Researcher: The target is the transcription antitermination protein NusB from Carnobacteriaceae.

Target sequence: MSLSPLLNRHQIREKALQAIFQIRSNPELERDEAIKMALLSDLEDTDEQAALPNEPYLRNLVDGVLDNESAINEAFKPYLKKFKLERLAKADVIILQMATYEMVFANNEEVPQAVALNEAIELAKKYCEDSSRKFINGVLSNLMKEAKNLND

Starting binder: QSEREIREAFEREFERIYEEQNRILDALDEDDDDDDDDEYGGSSEDFELLDRFQAEGRRRAFERIAARFGEEAAQREYDRLV

The two are predicted to dock like this:
């Protein structure tokens, strides 16, 4: 049954964050299963729907981050200043990666960079410590400046 | 076409929100300038203030776009982006 309501982009970003978090916490978990688990997490009925929502952007985000992780990390890494990537909280890293993917690597999705940054902060409100919100804003702000002003 | 125009209008509005957010965050650092290379952070009241400004900014952005392009078209693009 495919009658579940479609998710808005913020909800899709939340599901992508959840799926990537699970994949990184359990490396044997397949991507398709992680996405399914994230989509089912809001369904509280006793029988799971066989026809989950078809959310192509959710798969785009999950695959885009995971398939391009090294390039994504190199894009925002200069703006971490004295913080080391491997010492950041897992959710902070995922939010940075998803936003960087949308800003730099997902040009065909036409997400404005300021929207991607704002959405990263919205995710951090729910999934991160308060200090992470300022940190994430700083990293992504510098990335956005460089992406828009690579000349002057 | 009209969807591209609406998307570009939202982009400009979110840029305004981002600039104001940075001004607020910078002002918090200046008020607390006697600390020595602190981690990123602020009080919970400071982040509640930031949250209110961000929510107000998004609301006003939507209202401006809806006034220009119609509420249904603005909502459709907002949901596709945000």
């Amino acid at each position: 049954m495919s009658l579940s309501p479609l998710l808005n982009r913020h909800q899709i970003r939340e599901k992508a964050l959840q799926a990537i978090f699970q994949i990184r916490s359990n490396p044997e978990l397949e991507r398709d299963e992680a996405i399914k688990m994230a989509l089912l997490s809001d369904l509280e009925d006793t029988d799971e729907q066989a026809a989950l929502p078809n959310e192509p952007y959710l798969r785009n985000l999950v695959d885009g981050v995971l398939d391009n992780e090294s390039a994504i990390n190199e894009a925002f890494k200069p703006y971490l200043k004295k913080f080391k990537l491997e010492r950041l909280a897992k959710a902070d890293v995922i939010i940075l990666q998803m936003a960087t993917y949308e800003m730099v690597f997902a040009n065909n999705e036409e997400v404005p960079q300021a929207v991607a940054l704002n959405e990263a902060i919205e995710l951090a409100k729910k999934y991160c410590e308060d200090s992470s919100r300022k940190f994430i804003n700083g990293v992504l702000s510098n990335l956005m400046k460089e992406a828009k002003n690579l000349n002057d | 076409q009209s969807e591209r125009e609406i998307r570009e209008a939202f982009e400009r509005e979110f840029e305004r929100i981002y600039e104001e957010q940075n001004r607020i965050l910078d002002a918090l650092d200046e008020d607390d300038d006697d600390d020595d290379d602190d981690e990123y952070g602020g009080s919970s009241e400071d982040f509640e203030l930031l949250d209110r400004f961000q929510a107000e900014g998004r609301r006003r952005a939507f209202e401006r776009i809806a006034a220009r392009f119609g509420e249904e078209a603005a909502q459709r693009e907002y949901d596709r982006l945000v």

Modeller: None of these binders has been made or tested, so every structure and outcome here is a prediction.

Researcher: The first round is F14M. In the binder's first helix, Phe14 rests against the target's Ala114, Val115 and Asn118. What happens?

Modeller: Predicted binding is greatly reduced, and the binder can no longer be placed reliably. Methionine is also hydrophobic, but a flexible chain may be a poor substitute for a broad, rigid ring here. The starting design remains the reference, the best so far.

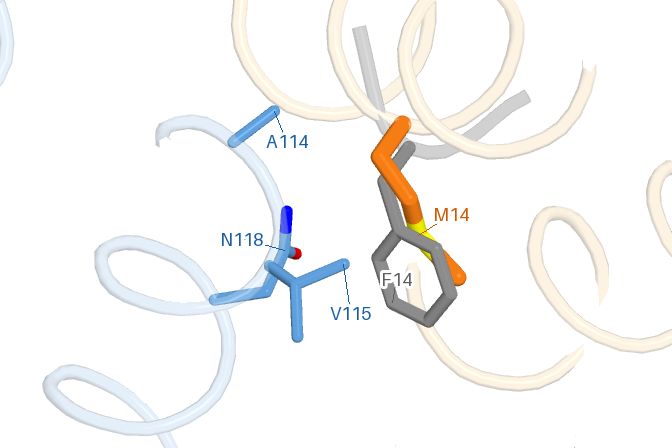
F14M beside the target's Ala114, Val115 and Asn118, with the old side chain in gray, the new one in orange and target residues in blue. Throughout, dashed lines are the polar contacts of just the one model drawn; only those that persist from model to model count as bonds in the text.

Researcher: Next come R58H and R80F. Arg58, in the second helix, forms a salt bridge with the target's Glu122. Arg80, in the third, hydrogen-bonds through its backbone to the target's Arg9.

Modeller: The pair is expected to hurt and is dropped. The binder's position becomes uncertain. Histidine is shorter than arginine and mostly uncharged, which could cost the salt bridge, but either replacement might be responsible.

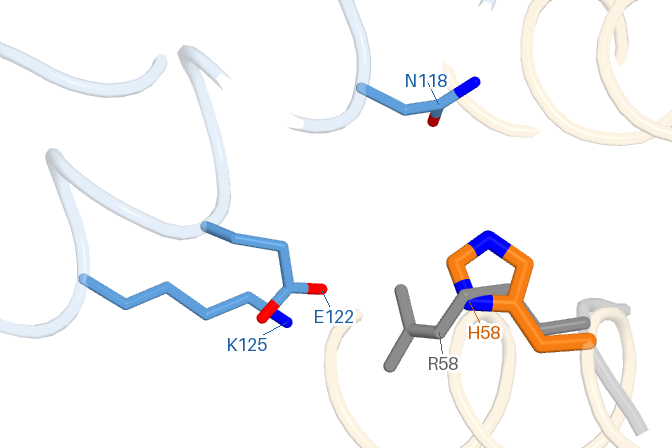
R58H with the target's Asn118, Glu122 and Lys125.

Researcher: What about D51P? Asp51, in the second helix, makes salt bridges with the target's Lys125 and Arg133.

Modeller: That design is predicted to bind far more weakly, with no dependable placement. Proline removes the negative charge facing two basic residues, and it lacks the backbone NH that a helix uses for hydrogen bonding. Both could matter. Asp51 stays.

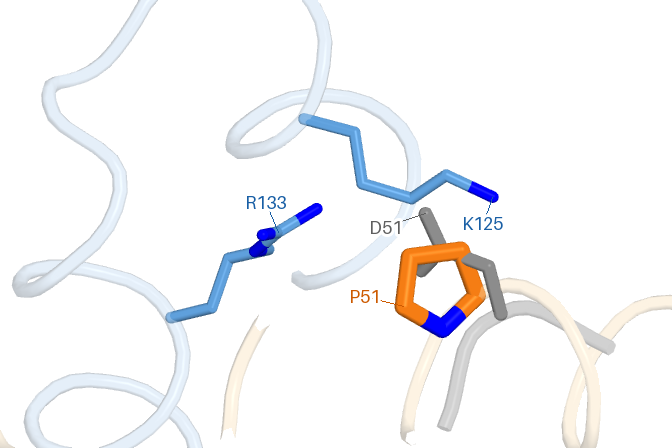
D51P with the target's Lys125 and Arg133.

Researcher: Then L81K, in the third helix. The backbone of Leu81 hydrogen-bonds to the target's Arg13.

Modeller: Predicted binding is sharply reduced, so it is discarded. How the partners meet is unclear. Lysine could make the same backbone bond, which points to the side chain: a positive charge may be unwelcome near the target's arginines and its nonpolar Pro112 and Val115.

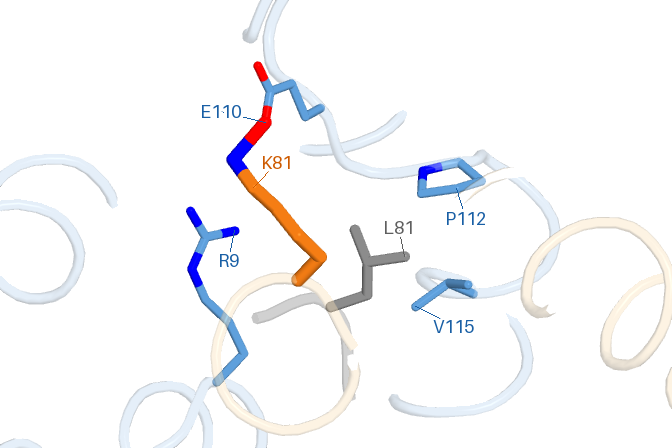
L81K with the target's Arg9, Glu110, Pro112 and Val115.

Researcher: How does R58N fare on its own? It again replaces the arginine paired with the target's Glu122.

Modeller: It is expected to hurt, and Arg58 is retained. Asn58 only grazes the target's Asn118 and Glu122. The binder's Gln54 gains a hydrogen bond to Asn118, but its Gln21, Phe47 and Asp51 lose links to the target's Asn137, Arg133 and Lys125, respectively. As the histidine design hinted, this position seems to need reach and positive charge.

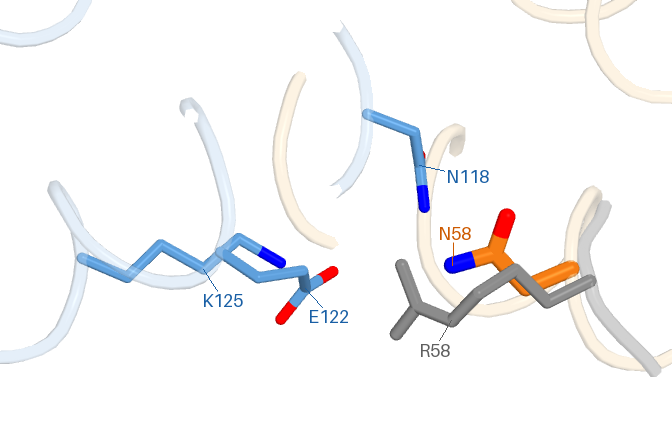
R58N with the target's Asn118, Glu122 and Lys125.

Researcher: L81S returns to the leucine whose backbone bonds to the target's Arg13. What does a small polar residue do?

Modeller: Predicted binding is reduced, though less than with lysine, and Leu81 stays. No trustworthy arrangement emerges. Since serine is uncharged, charge alone cannot explain both results. Losing hydrophobic bulk may be the shared problem.

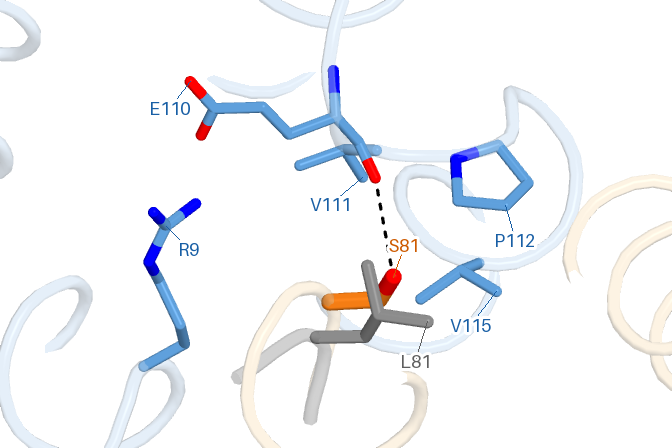
L81S with the target's Arg9, Glu110, Val111, Pro112 and Val115.

Researcher: Now Y18S, in the first helix. Tyr18 lies against the target's Leu117, Ser141 and Met144.

Modeller: This binder is predicted to bind more tightly and becomes the reference. Ser18 gives up the ring's contacts and hydrogen-bonds to the target's Asn118. That bond may help, or the smaller side chain may let the helix settle more comfortably. A residue with extensive contacts is not necessarily the best fit.

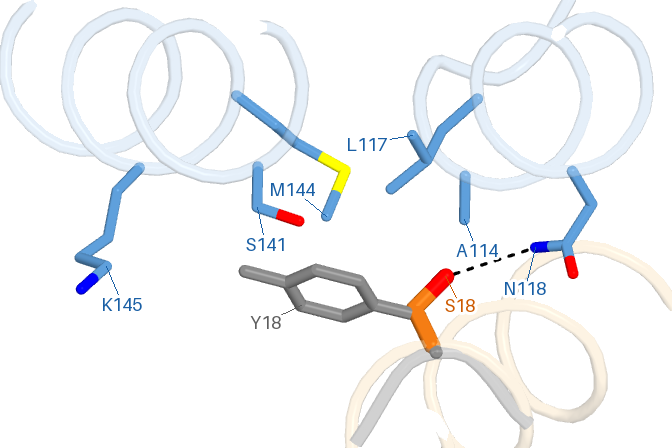
Y18S with the target's Ala114, Leu117, Asn118, Ser141, Met144 and Lys145.

Researcher: The next round combines F14L and R80V. Phe14 covers the target's Ala114, Val115 and Asn118, and its backbone now bonds to Asn118. Arg80 still has its backbone bond to the target's Arg9.

Modeller: Together they are expected to hurt badly, and neither is kept. The model cannot settle on a bound position. The result agrees with F14M in suggesting that the ring matters, but valine is a poor helix former and could contribute too.

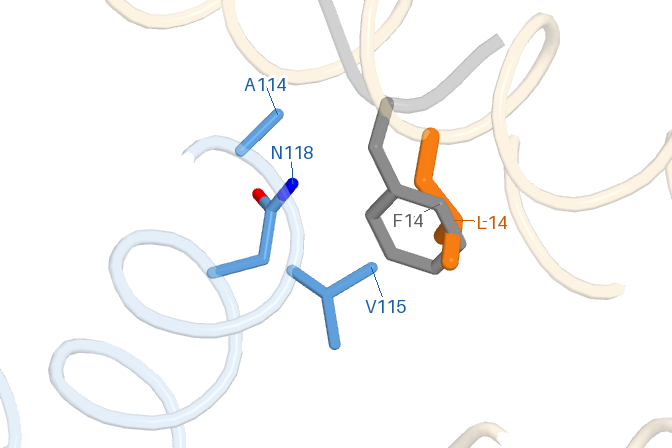
F14L with the target's Ala114, Val115 and Asn118.

Researcher: And E15L with L81Y? Glu15, in the first helix, touches the target's Ala114 and forms a salt bridge with Lys148. Leu81 bonds to the target's Arg13 and now also touches Pro112.

Modeller: Predicted binding is improved, making this the reference. Leu15 meets the target's Met144. Tyr81 keeps the backbone bond and spreads over the target's Glu110, Val111 and Pro112. The binder's Glu11 also gains contact with Ala114 and hydrogen bonds to the target backbone at Gln113 and Ala114. Better nonpolar packing is a plausible reason, consistent with lysine and serine at 81, but the credit belongs to the pair.

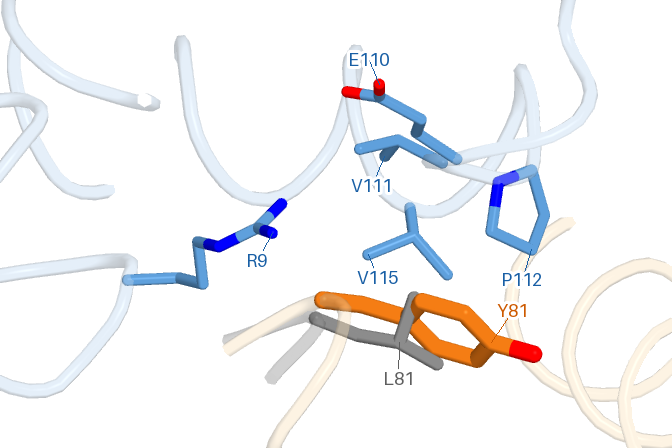
L81Y with the target's Arg9, Glu110, Val111, Pro112 and Val115.

Researcher: What about R80K alone, at the residue whose backbone bonds to the target's Arg9?

Modeller: Predicted binding is essentially unchanged, so the reference keeps arginine. Lys80 makes the same bond, as one would anticipate for a backbone contact. Lysine also preserves the charge, so this does not show that any side chain would do.

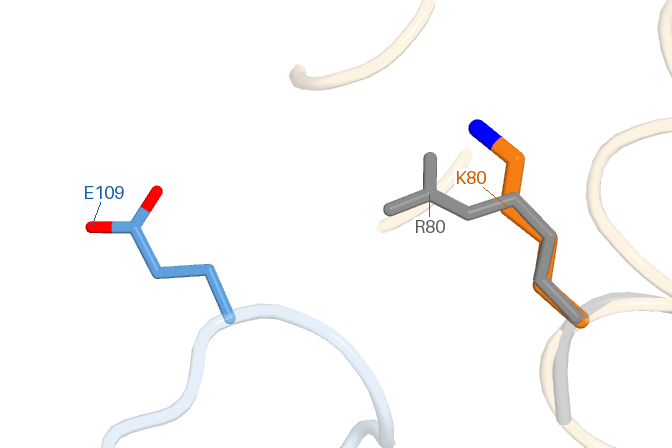
R80K with the target's Glu109.

Researcher: Next are R7Y and F10Y, both in the first helix. Arg7 now lies against the target's Glu109 and Pro112 and hydrogen-bonds to the backbone of Glu109. Phe10 just brushes the target's Val115.

Modeller: These are expected to help, and both enter the reference. Tyr7 lies along the target's Glu110, Val111 and Pro112, while Tyr10 makes only light contact with Pro112 and Val115. A flat ring may suit that loop, although the two replacements' contributions are not separated.

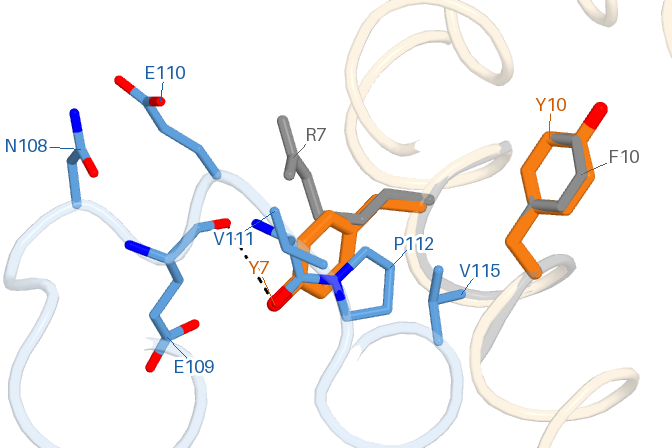
R7Y and F10Y with the target's Asn108, Glu109, Glu110, Val111, Pro112 and Val115.

Researcher: Then L25F and D35E. Leu25, in the first helix, touches the target's Lys134 and Asn137. Asp35, in the binder's acidic loop, has no lasting contact.

Modeller: The pair makes little difference to predicted binding and is not adopted. Phe25 touches the same two residues, and Glu35 stays free. The larger ring apparently fits but finds nothing extra to hold.

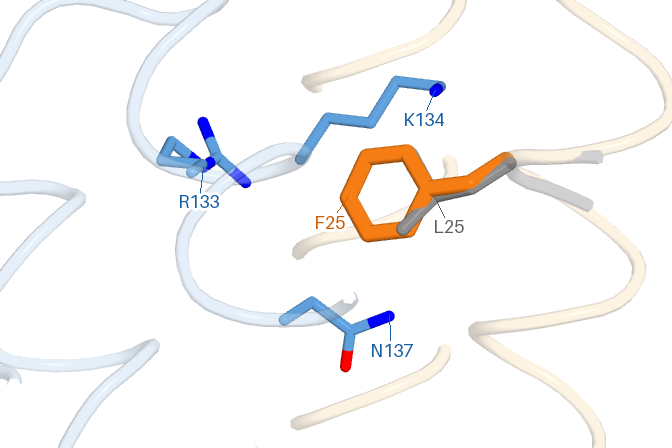
L25F with the target's Arg133, Lys134 and Asn137.

Researcher: D36E and G41A are both in that loop. Asp36 has no persistent partner, and Gly41 lightly touches the target's Lys134.

Modeller: Predicted binding stays about level, and the reference stands. Glu36 skims the target's Lys82, while Ala41 makes no regular contact. Trading one marginal contact for another probably counts for little.

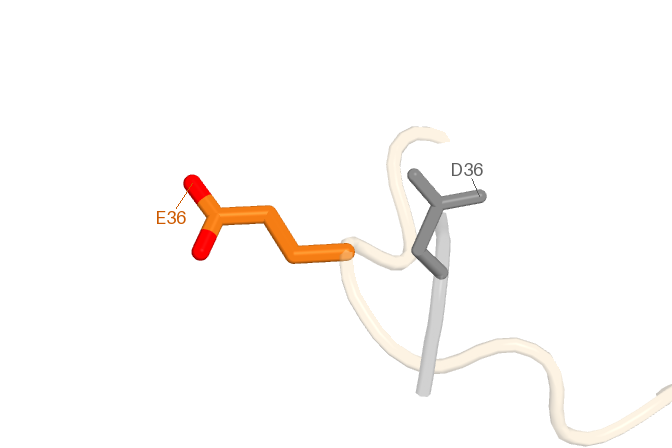
D36E, with the old binder laid onto the new pose and no target residue close enough to be drawn.

Researcher: How about L28F with G41N? Leu28, in the first helix, makes no sustained contact, and Gly41 has only its glancing one with the target's Lys134.

Modeller: Again, predicted binding is about the same, so neither is carried forward. Neither new side chain engages the target consistently, which may explain the tolerance. The binder's Arg58 gains some packing against the target's Glu122, without evident benefit.

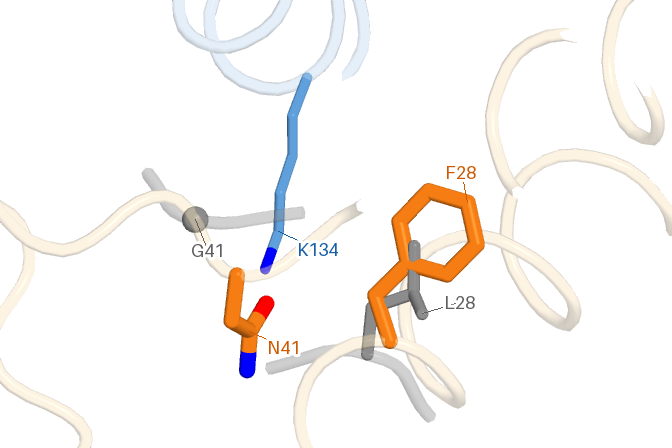
G41N and L28F with the target's Lys134.

Researcher: Now E11F and D37F. Glu11, in the first helix, touches the target's Pro112 and Ala114, hydrogen-bonds to the backbone of Gln113 and Ala114, and forms a salt bridge with Lys148. Asp37, in the loop, currently has no stable contact.

Modeller: The design is predicted to bind much more weakly and is set aside. Phe11 still touches Pro112 and Ala114, and Phe37 reaches the target's Phe83 and Phe135. However, a phenyl ring can neither pair with lysine nor accept the hydrogen bonds that a carboxylate does. Losing Glu11's network is the likely cost, though D37F may share the blame.

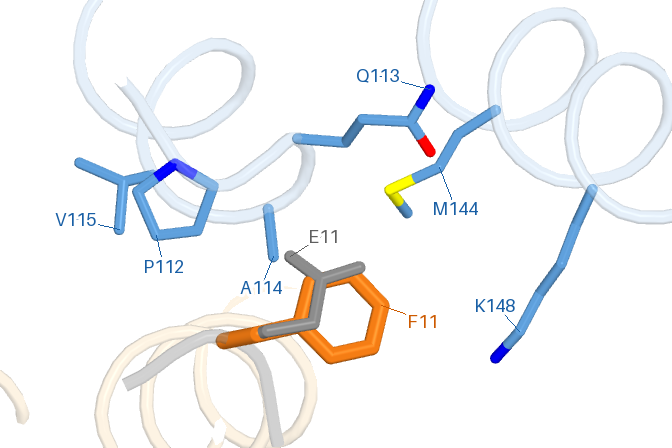
E11F with the target's Pro112, Gln113, Ala114, Val115, Met144 and Lys148.

Researcher: What does D35E do by itself, given that Asp35 has no firm hold on the target?

Modeller: It leaves predicted binding practically unchanged, and Asp35 stays. Glu35 keeps the charge and likewise finds no lasting partner. That suggests L25F was also close to neutral when the two came together.

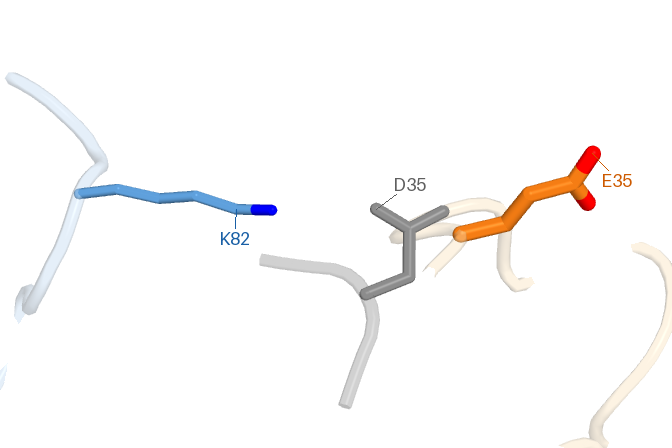
D35E with the target's Lys82.

Researcher: The next round pairs Y7M with L15E. Tyr7 lies along the target's Glu110, Val111 and Pro112, and Leu15 touches the target's Met144.

Modeller: That combination is expected to hurt, so Tyr7 and Leu15 remain. Met7 touches the same three residues. Glu15 regains the target's Ala114 and the Lys148 salt bridge, and the binder's Arg58 adds packing against Glu122. These gains do not explain the decline. The ring at 7, the hydrophobic contact at 15, or both may be worth more than the restored ion pair.

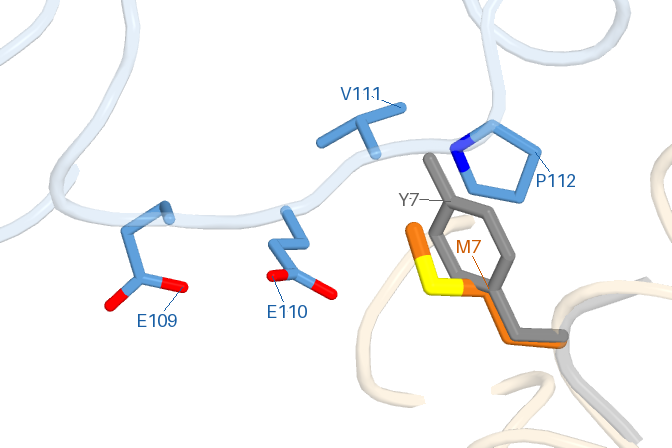
Y7M with the target's Glu109, Glu110, Val111 and Pro112.

Researcher: And N22P? Asn22, in the first helix, hydrogen-bonds to the target's Asn137 and Ser141.

Modeller: Predicted binding is strongly reduced, and Asn22 is kept. Pro22 loses both bonds and only brushes Asn137. The binder's Ser18 gains contact with the target's Leu117, but Gln54 loses its hydrogen bond to Glu122. Proline probably distorts the helix as well as removing the polar side chain.

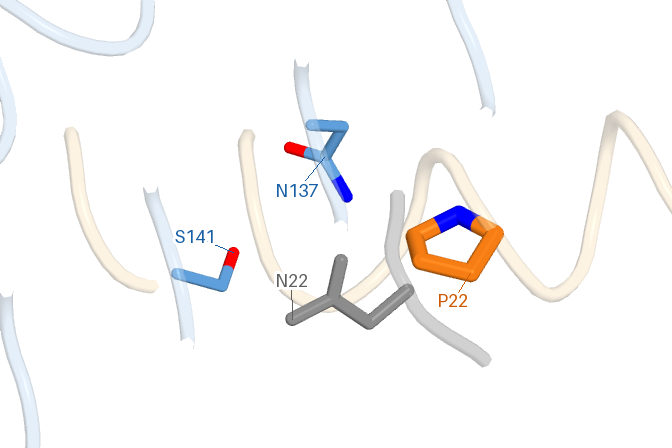
N22P with the target's Asn137 and Ser141.

Researcher: Which design is best overall?

Modeller: The one carrying R7Y, F10Y, E15L, Y18S and L81Y. It is predicted to bind far more tightly than the starting binder, with a confidently modelled interface.

Final binder: QSEREIYEAYEREFLRISEEQNRILDALDEDDDDDDDDEYGGSSEDFELLDRFQAEGRRRAFERIAARFGEEAAQREYDRYV

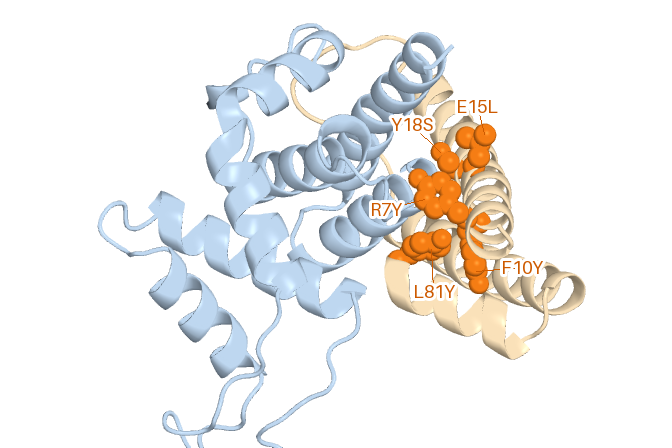
The whole final complex, with the target in pale blue, the binder in pale orange and the side chains that differ from the start as orange spheres.

Researcher: So what does this target want from a binder?

Modeller: The predictions favor aromatic cover over the target's stretch from Glu110 to Val115. The binder's Phe14 lies on Ala114 and Val115, and Tyr7 and Tyr81 both meet Val111 and Pro112. Nearby, they favor leucine at binder position 15 against the target's Met144, and a small serine at 18 over tyrosine. The evidence for 7, 15 and tyrosine at 81 comes from paired replacements.

Around that patch, the predictions favor matched polar side chains. The binder's Glu11 engages the target's backbone and Lys148, Asn22 bonds to Asn137 and Ser141, Asp51 pairs with Arg133, and Arg58 reaches Glu119 and Glu122. Binder residues 80 to 82 add backbone hydrogen bonds to the target's Arg9, His10 and Arg13.

The changes to avoid, by these predictions, are proline at 22 or 51, loss of the ring at 14, a short neutral residue at 58, lysine or serine at 81, and probably loss of the acid at 11. The replacements tried at 25, 28, 35, 36 and 41 appear tolerated but offer no predicted gain.